# Mutating a minibinder against a CHAT domain-containing protein

The target is a CHAT domain-containing protein from Frankiaceae, possibly just one domain of it. Its binding site combines helices, loops and a short strand, mixing nonpolar and charged side chains.

Target sequence: MPTTAGAPDLPGALAETTALAARFPGQIDVLTGEQATRQAVLDRLPTARWTHFACHGTASLTDPSQSQLLLADQPLTVLDLTRRHLHHAQLAFLSACETARPSAQLTDEAIHLASAFQLAGYRHVIATLWPINDITAVEVAGSIYAALADGTAPAAAVHQTVRNLRDYLPRAPSVWASHLHTGA

The starting binder has 67 residues, with two helices followed by a tail loop: RRIRAEDVDLDSLSSTIEAIRAVAEFLEDYLNSDDDDDEEEYDQFAELVSDYMDENGGGSFDALKDQ

A model of the two together, with the target as the first chain:
Amino acid sequence: MPTTAGAPDLPGALAETTALAARFPGQIDVLTGEQATRQAVLDRLPTARWTHFACHGTASLTDPSQSQLLLADQPLTVLDLTRRHLHHAQLAFLSACETARPSAQLTDEAIHLASAFQLAGYRHVIATLWPINDITAVEVAGSIYAALADGTAPAAAVHQTVRNLRDYLPRAPSVWASHLHTGA
Amino acid sequence: RRIRAEDVDLDSLSSTIEAIRAVAEFLEDYLNSDDDDDEEEYDQFAELVSDYMDENGGGSFDALKDQ
Repeated sequence: MPTTAGAPDLPGALAETTALAARFPGQIDVLTGEQATRQAVLDRLPTARWTHFACHGTASLTDPSQSQLLLADQPLTVLDLTRRHLHHAQLAFLSACETARPSAQLTDEAIHLASAFQLAGYRHVIATLWPINDITAVEVAGSIYAALADGTAPAAAVHQTVRNLRDYLPRAPSVWASHLHTGA
Repeated sequence: RRIRAEDVDLDSLSSTIEAIRAVAEFLEDYLNSDDDDDEEEYDQFAELVSDYMDENGGGSFDALKDQ
């Protein structure tokens, strides 16, 4: 089962993508740092059923096709994704790896970016609404991907991961409330 | 601005997106306060969000495919 995690040039993105690759050896095609270019991502997307993006994104409220992820050389736009006719695309996971605190502005941008990816053809989008620490982000993503690999539906995978996290850290909504699933 | 946990009414909101925005606003307000030592209020908020998720999202925020 092919799995791809895109890793744009962010301080925490290397740690996240490296840790995910280590947890799923031989199963992830990883692009990090200067290797995470627009063309390198586009070349890999046609065969990726699941794609993980640990990068900054900006949403366009007036034209969702102009929404974009910031990569090493050029942004990757939702229009780029639409033009590729990604028939295998089932899941995009949009991970926020910044050190920024929760804010309404960051949350709105994440919501609109997730919606733009749905419109581009991803049946399911998982988004982090604001950044969480790198260790927890890897644990959450790893738990979700393990459940998906076992045949669990994306919504259920997110629900069970977040529910377990709430049980383990009941006093940390800034950690466990940061996760959105959208799609059918 | 200052938002207190008792003023958060997630049950009156008509969508998951509105609930997410309310949660983000509370967290932003709480964490930007340098005198944010009210752990009981934060715990109350955590319980409100947890209850909302169990009642409306199966355990987490879940927005169905729009339109």

Every structure and outcome here reflects a computed view of the interface rather than a laboratory measurement. Mutations always belong to the binder, and each candidate is built on and compared with the running best, initially the starting design.

## Val23Trp, Ala46Met and Ser60Leu

How do these mutations affect predicted binding strength?

It falls sharply, and no reliable pose emerges. Originally, Val23 grazes the target's Trp130, Ala46 rests on its Pro173, and Ser60 hydrogen-bonds to its His159. Crowding or the lost hydroxyl could be responsible.

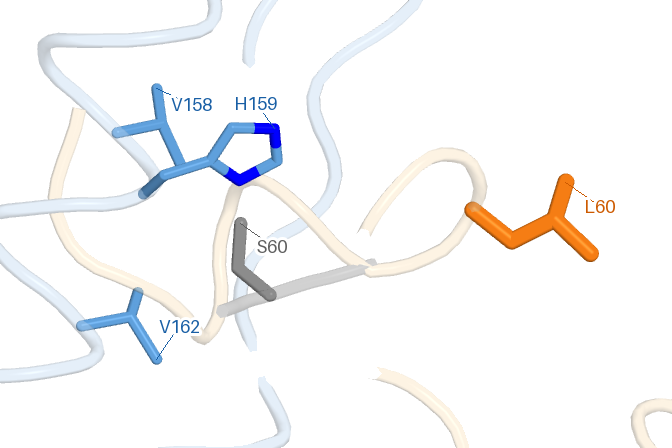
Ser60Leu overlaid on the earlier pose near Val158, His159 and Val162, with the old side chain gray, the new one orange and target residues blue. The close-ups each come from a single predicted structure, whose polar contacts are dashed; only those that persist from model to model count as bonds in the text.

## Phe61Met

Is the binder predicted to bind better or worse after Phe61Met?

Worse, apparently, and its placement becomes uncertain. In the tail, Phe61 lies against the target's Ala177 and Leu180 and pairs its backbone with His181. Flexible methionine may anchor the tail less well than a rigid ring.

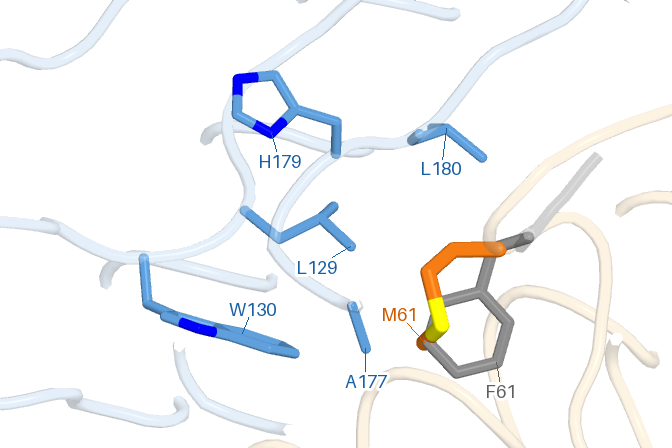
Phe61Met near the target's Trp130, Ala177 and Leu180.

## Ile20Val and Phe45Gly

Would this candidate outcompete the running best?

No, it is predicted to lose badly, with no dependable pose. Ile20, in the first helix, contacts the target's Ile111, Leu129 and Leu180, while Phe45, in the second, covers its Pro173. Both mutations remove nonpolar surface, and glycine may also loosen the helix.

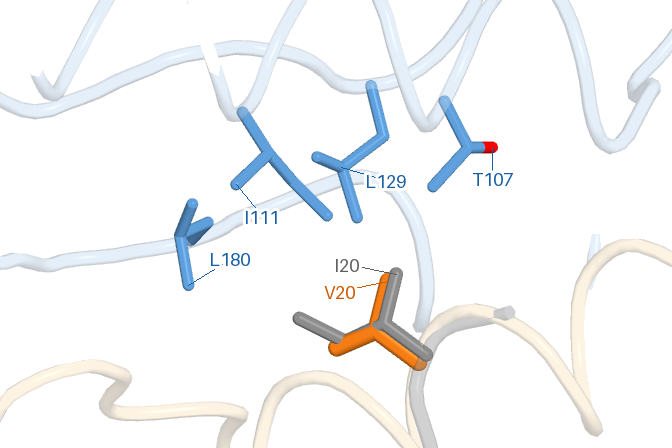
Ile20Val near the target's Ile111, Leu129 and Leu180.

## Leu27Ser and Tyr42Thr

With only these differences, would predicted binding remain the same?

No, it would drop steeply, leaving the pose unresolved. Leu27 nestles against the target's Pro102, Trp130 and Ser174, and Tyr42 meets its Pro173 and hydrogen-bonds to Ser174. Short polar replacements probably leave this patch uncovered.

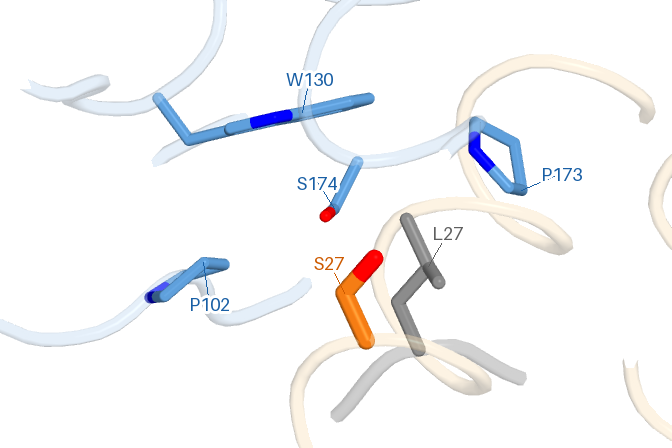
Leu27Ser near the target's Pro102, Trp130 and Ser174.

## Gly59Leu

What does Gly59Leu do to predicted binding strength?

It increases it, and this candidate becomes the running best. Gly59 only brushes the target, whereas Leu59 forms a backbone hydrogen bond with the target's His181. The binder's Ser60 switches its hydrogen bond from His159 to His181, and Gly57 and Gly58 give up theirs to His159 and Arg163. Leucine, being less flexible than glycine, may settle the tail along the target's strand.

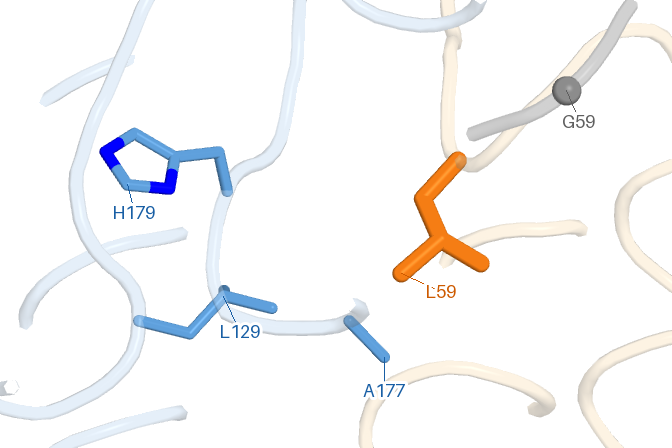
Gly59Leu near the target's Leu129, Ala177 and His179, with the old binder overlaid on the new pose.

## Ile17Val and Leu64Lys

Is binding expected to be better or worse after these mutations?

Better, so both are carried forward. Val17 keeps isoleucine's contact with the target's Ile111, while Lys64 only skims the Leu119 that leucine leaned on. Elsewhere, the binder's Leu59 gains the target's Ala177 and Phe61 loses Ile111. These contacts do not clearly explain the gain.

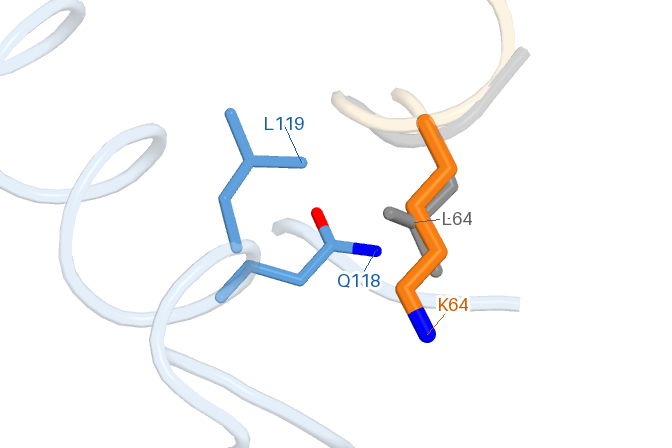
Leu64Lys near the target's Gln118 and Leu119.

## Asp62Thr

Would the Asp62Thr candidate beat the running best for the target?

No, the prediction puts it far behind. In the running best, Asp62 hydrogen-bonds to the target's Gln118 and rests on Gly183. Threonine bonds to the Gly183 backbone instead, and the binder's Leu59 leaves Ala177. The carboxylate's link to Gln118 may be important for holding the tail.

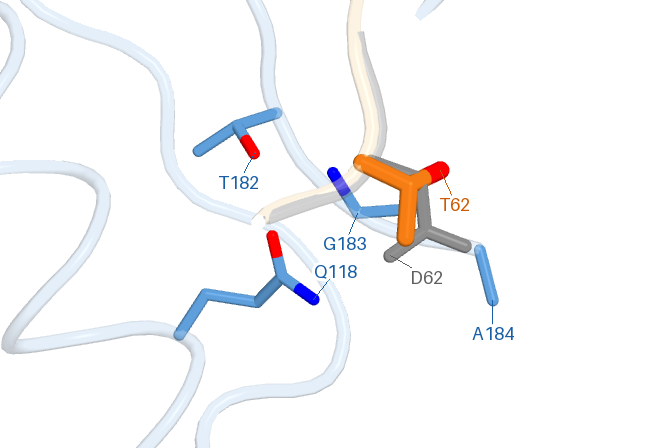
Asp62Thr near the target's Gln118, Thr182 and Gly183.

## Tyr42Phe and Ser60Gln

If these were the only changes, would modelled binding stay the same?

No, it would decrease. Phe42 contacts the target's Pro173 just as tyrosine does. Gln60 still touches the target's His181 but lacks serine's hydrogen bond to it. That loss is a plausible cause, though neither mutation is tested alone.

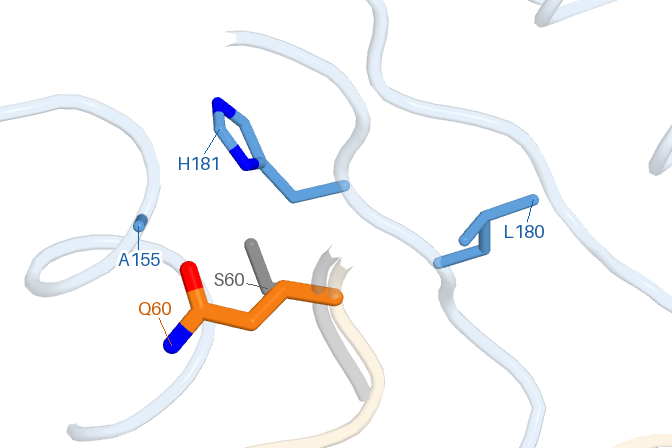
Ser60Gln near the target's Ala155, Leu180 and His181.

## Arg21Thr, Glu39Pro and Gly57Tyr

What is the predicted impact of these mutations?

Binding weakens greatly, and the binder cannot be placed with confidence. Arg21 and Glu39 form salt bridges with the target's Asp108 and Arg171, respectively, and both charges disappear. Proline may also disturb the second helix, and tyrosine adds bulk where Gly57 skirts the target's His159.

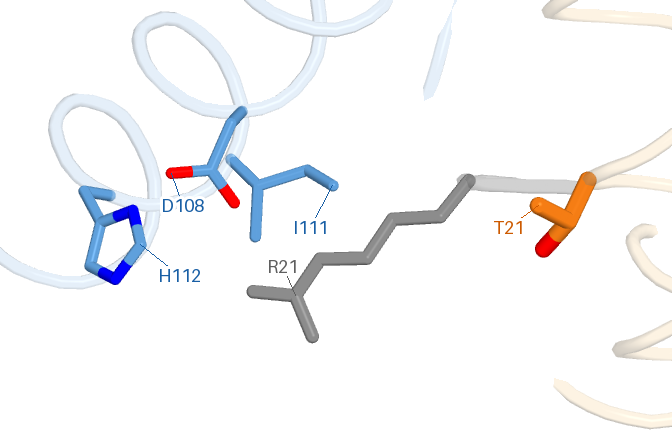
Arg21Thr overlaid on the earlier pose near the target's Asp108, Ile111 and His112.

## Glu6Ser, Val23Ile and Asp43Ala

Does the prediction make this candidate a better or worse binder?

Better, and it takes over as the running best. Position 6 has no lasting target contact, and Ile23, like valine, just grazes the target's Trp130. Ala43 still touches the target's Arg171, but the salt bridges from Asp43 and Glu39 vanish, while the binder's Tyr42 regains a hydrogen bond to Ser174. Those bridges seem dispensable, though no single mutation can take the credit.

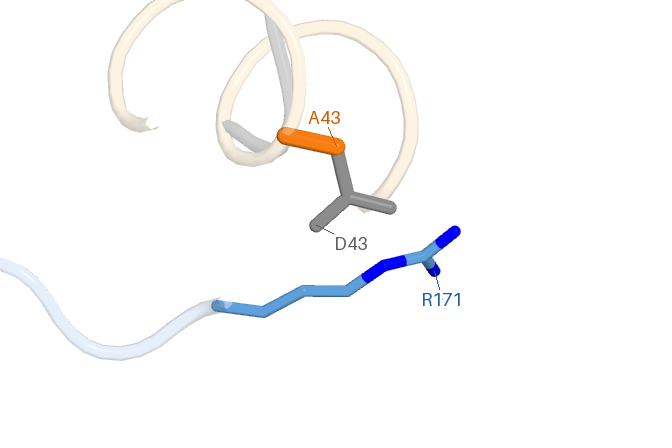
Asp43Ala beside the target's Arg171.

## Leu27Gln, Glu28Thr and Gly58His

Would this candidate outcompete the running best?

No, it is expected to lose by a wide margin. Gln27 stays on the target's Trp130 but leaves Pro102. Thr28 trades glutamate's hydrogen bond to the Ala104 backbone for one to Thr107, and His58 adds contacts around the target's His159. Meanwhile, the binder's Phe45 loses Pro173. As with Leu27Ser, a polar residue may suit this nonpolar patch poorly, but neither case isolates it.

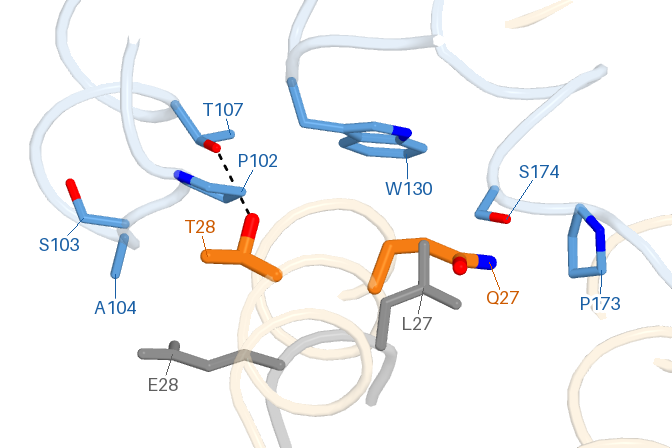
Leu27Gln and Glu28Thr near the target's Pro102, Ala104, Thr107 and Trp130.

## Leu13Asp and Ser50Gly

Would predicted binding remain the same with only these mutations?

Yes, roughly, so the running best stands. Position 13 stays clear of steady target contact. Ser50 touches and hydrogen-bonds to the target's Arg166, and Gly50 bonds to it through its backbone, which may compensate.

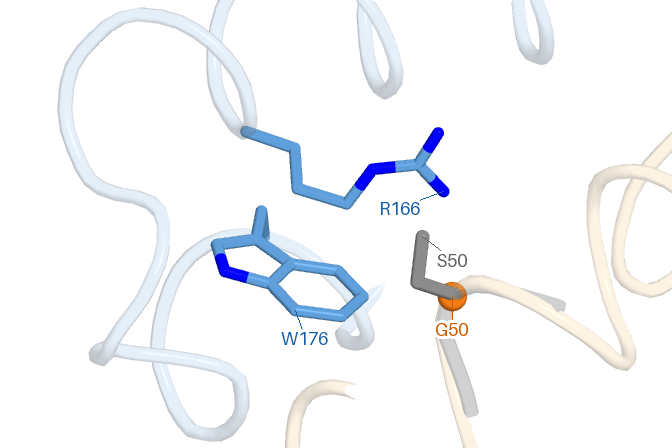
Ser50Gly near the target's Arg166 and Trp176.

## Ile20Ala and Leu31Phe

How does this pair affect computed binding strength?

It changes little, and neither mutation is kept. Ala20 largely withdraws from the target's Ile111 and Leu129. Phe31 retains leucine's contact with the target's Pro102, reaches Ser174 and adds a backbone hydrogen bond to Arg101. A loss could be offsetting a gain, or both changes could be neutral.

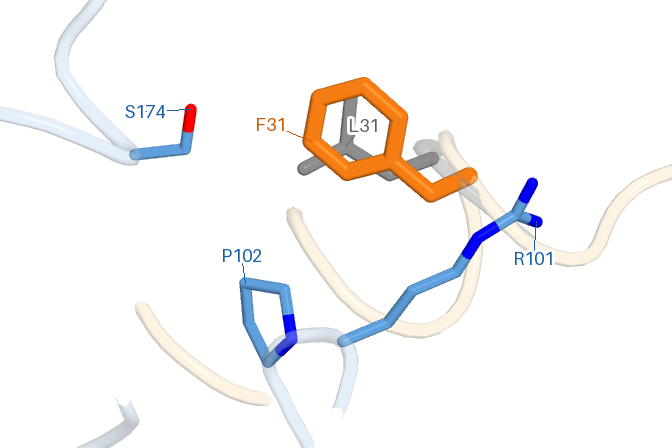
Leu31Phe near the target's Arg101, Pro102 and Ser174.

## Leu31Phe

Is predicted binding better or worse with Leu31Phe alone?

Neither; it is similar, and the running best is unchanged. The ring again adds contacts with the target's Arg101 and Ser174, without evident benefit. Either nonpolar side chain seems adequate to cover Pro102.

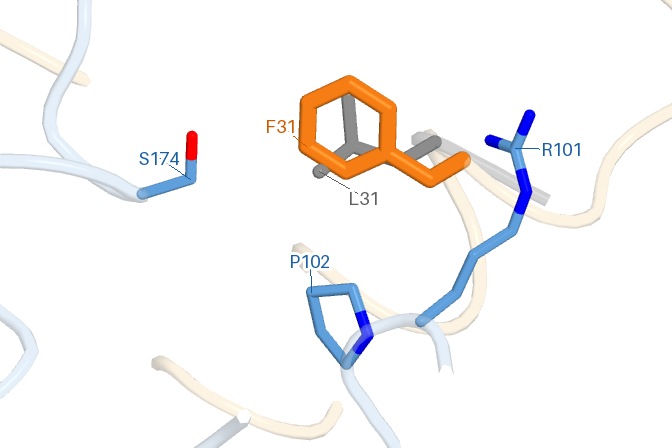
Leu31Phe beside the target's Arg101, Pro102 and Ser174.

## Ile20Ala

Would the Ile20Ala candidate outcompete the running best?

Plausibly not; they are evenly matched in the prediction, and Ile20 stays. Alanine hardly reaches the target's Ile111, but the binder's Phe61 now contacts it, perhaps compensating. This tolerance points to Phe45Gly rather than Ile20Val in their joint loss, although that candidate had a different background.

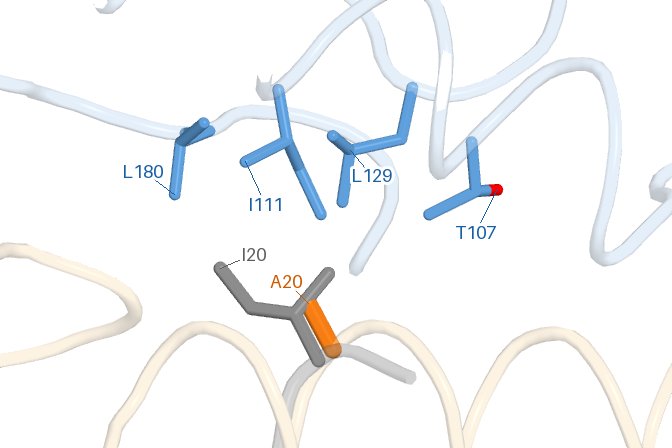
Ile20Ala near the target's Thr107, Ile111 and Leu129.

## Glu28Gln, Ala46Pro and Lys64Trp

With just these differences, would binding be expected to hold steady?

No, it would decrease markedly. Gln28 preserves the contacts with the target's Ser103 and Ala104, and Trp64, like lysine, meets its Leu119. Pro46 remains on the target's Pro173, but the binder's Tyr42 loses Pro173 and Ser174, and Ala43 loses Arg171. Proline distorting the second helix is a likely, unisolated cause.

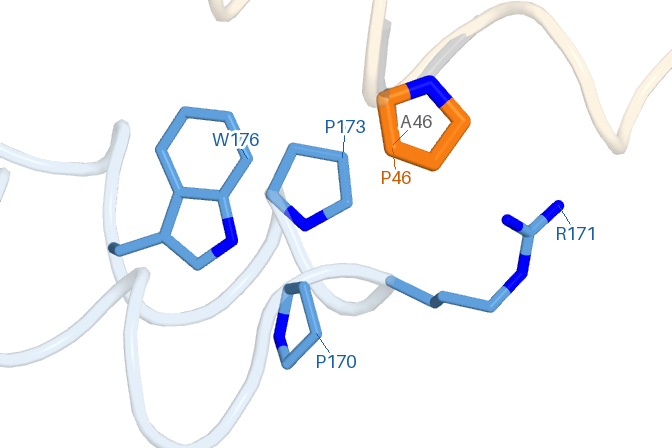
Ala46Pro near the target's Arg171, Pro173 and Trp176.

## What the target wants from a binder

The overall best carries Glu6Ser, Ile17Val, Val23Ile, Asp43Ala, Gly59Leu and Leu64Lys, and is predicted to bind far better than the start: RRIRASDVDLDSLSSTVEAIRAIAEFLEDYLNSDDDDDEEEYAQFAELVSDYMDENGGLSFDAKKDQ

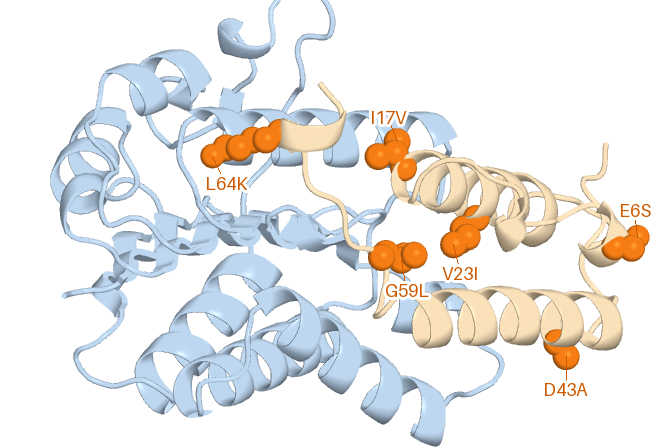
The final complex, with the target pale blue, the binder pale orange and side chains that differ from the start as orange spheres.

The predictions favor a tail whose backbone pairs with the target's His181 and Gly183. Single mutations support leucine over glycine at binder position 59, phenylalanine over methionine at 61, and aspartate over threonine at 62, facing the target's Gln118. Small, polar Ser60 also appears useful.

In the helices, where the evidence comes from combined mutations, the predictions favor nonpolar Leu27 against the target's Pro102 and Trp130, and aromatic Tyr42 and Phe45 with small Ala46 around its Pro173. The modelled interface also retains the binder's Val49 and Met53 on Trp176, and salt bridges from its Arg21 to Asp108 and Asp54 to Arg166.

Binder positions 20, 31 and 50 tolerate the changes tried in the later candidates, and 43 needs no charge. The predictions caution against proline or glycine at 45 and 46 where tried (Phe45Gly and Ala46Pro), polar residues at 27, and losing the tail's anchoring side chains at 61 and 62.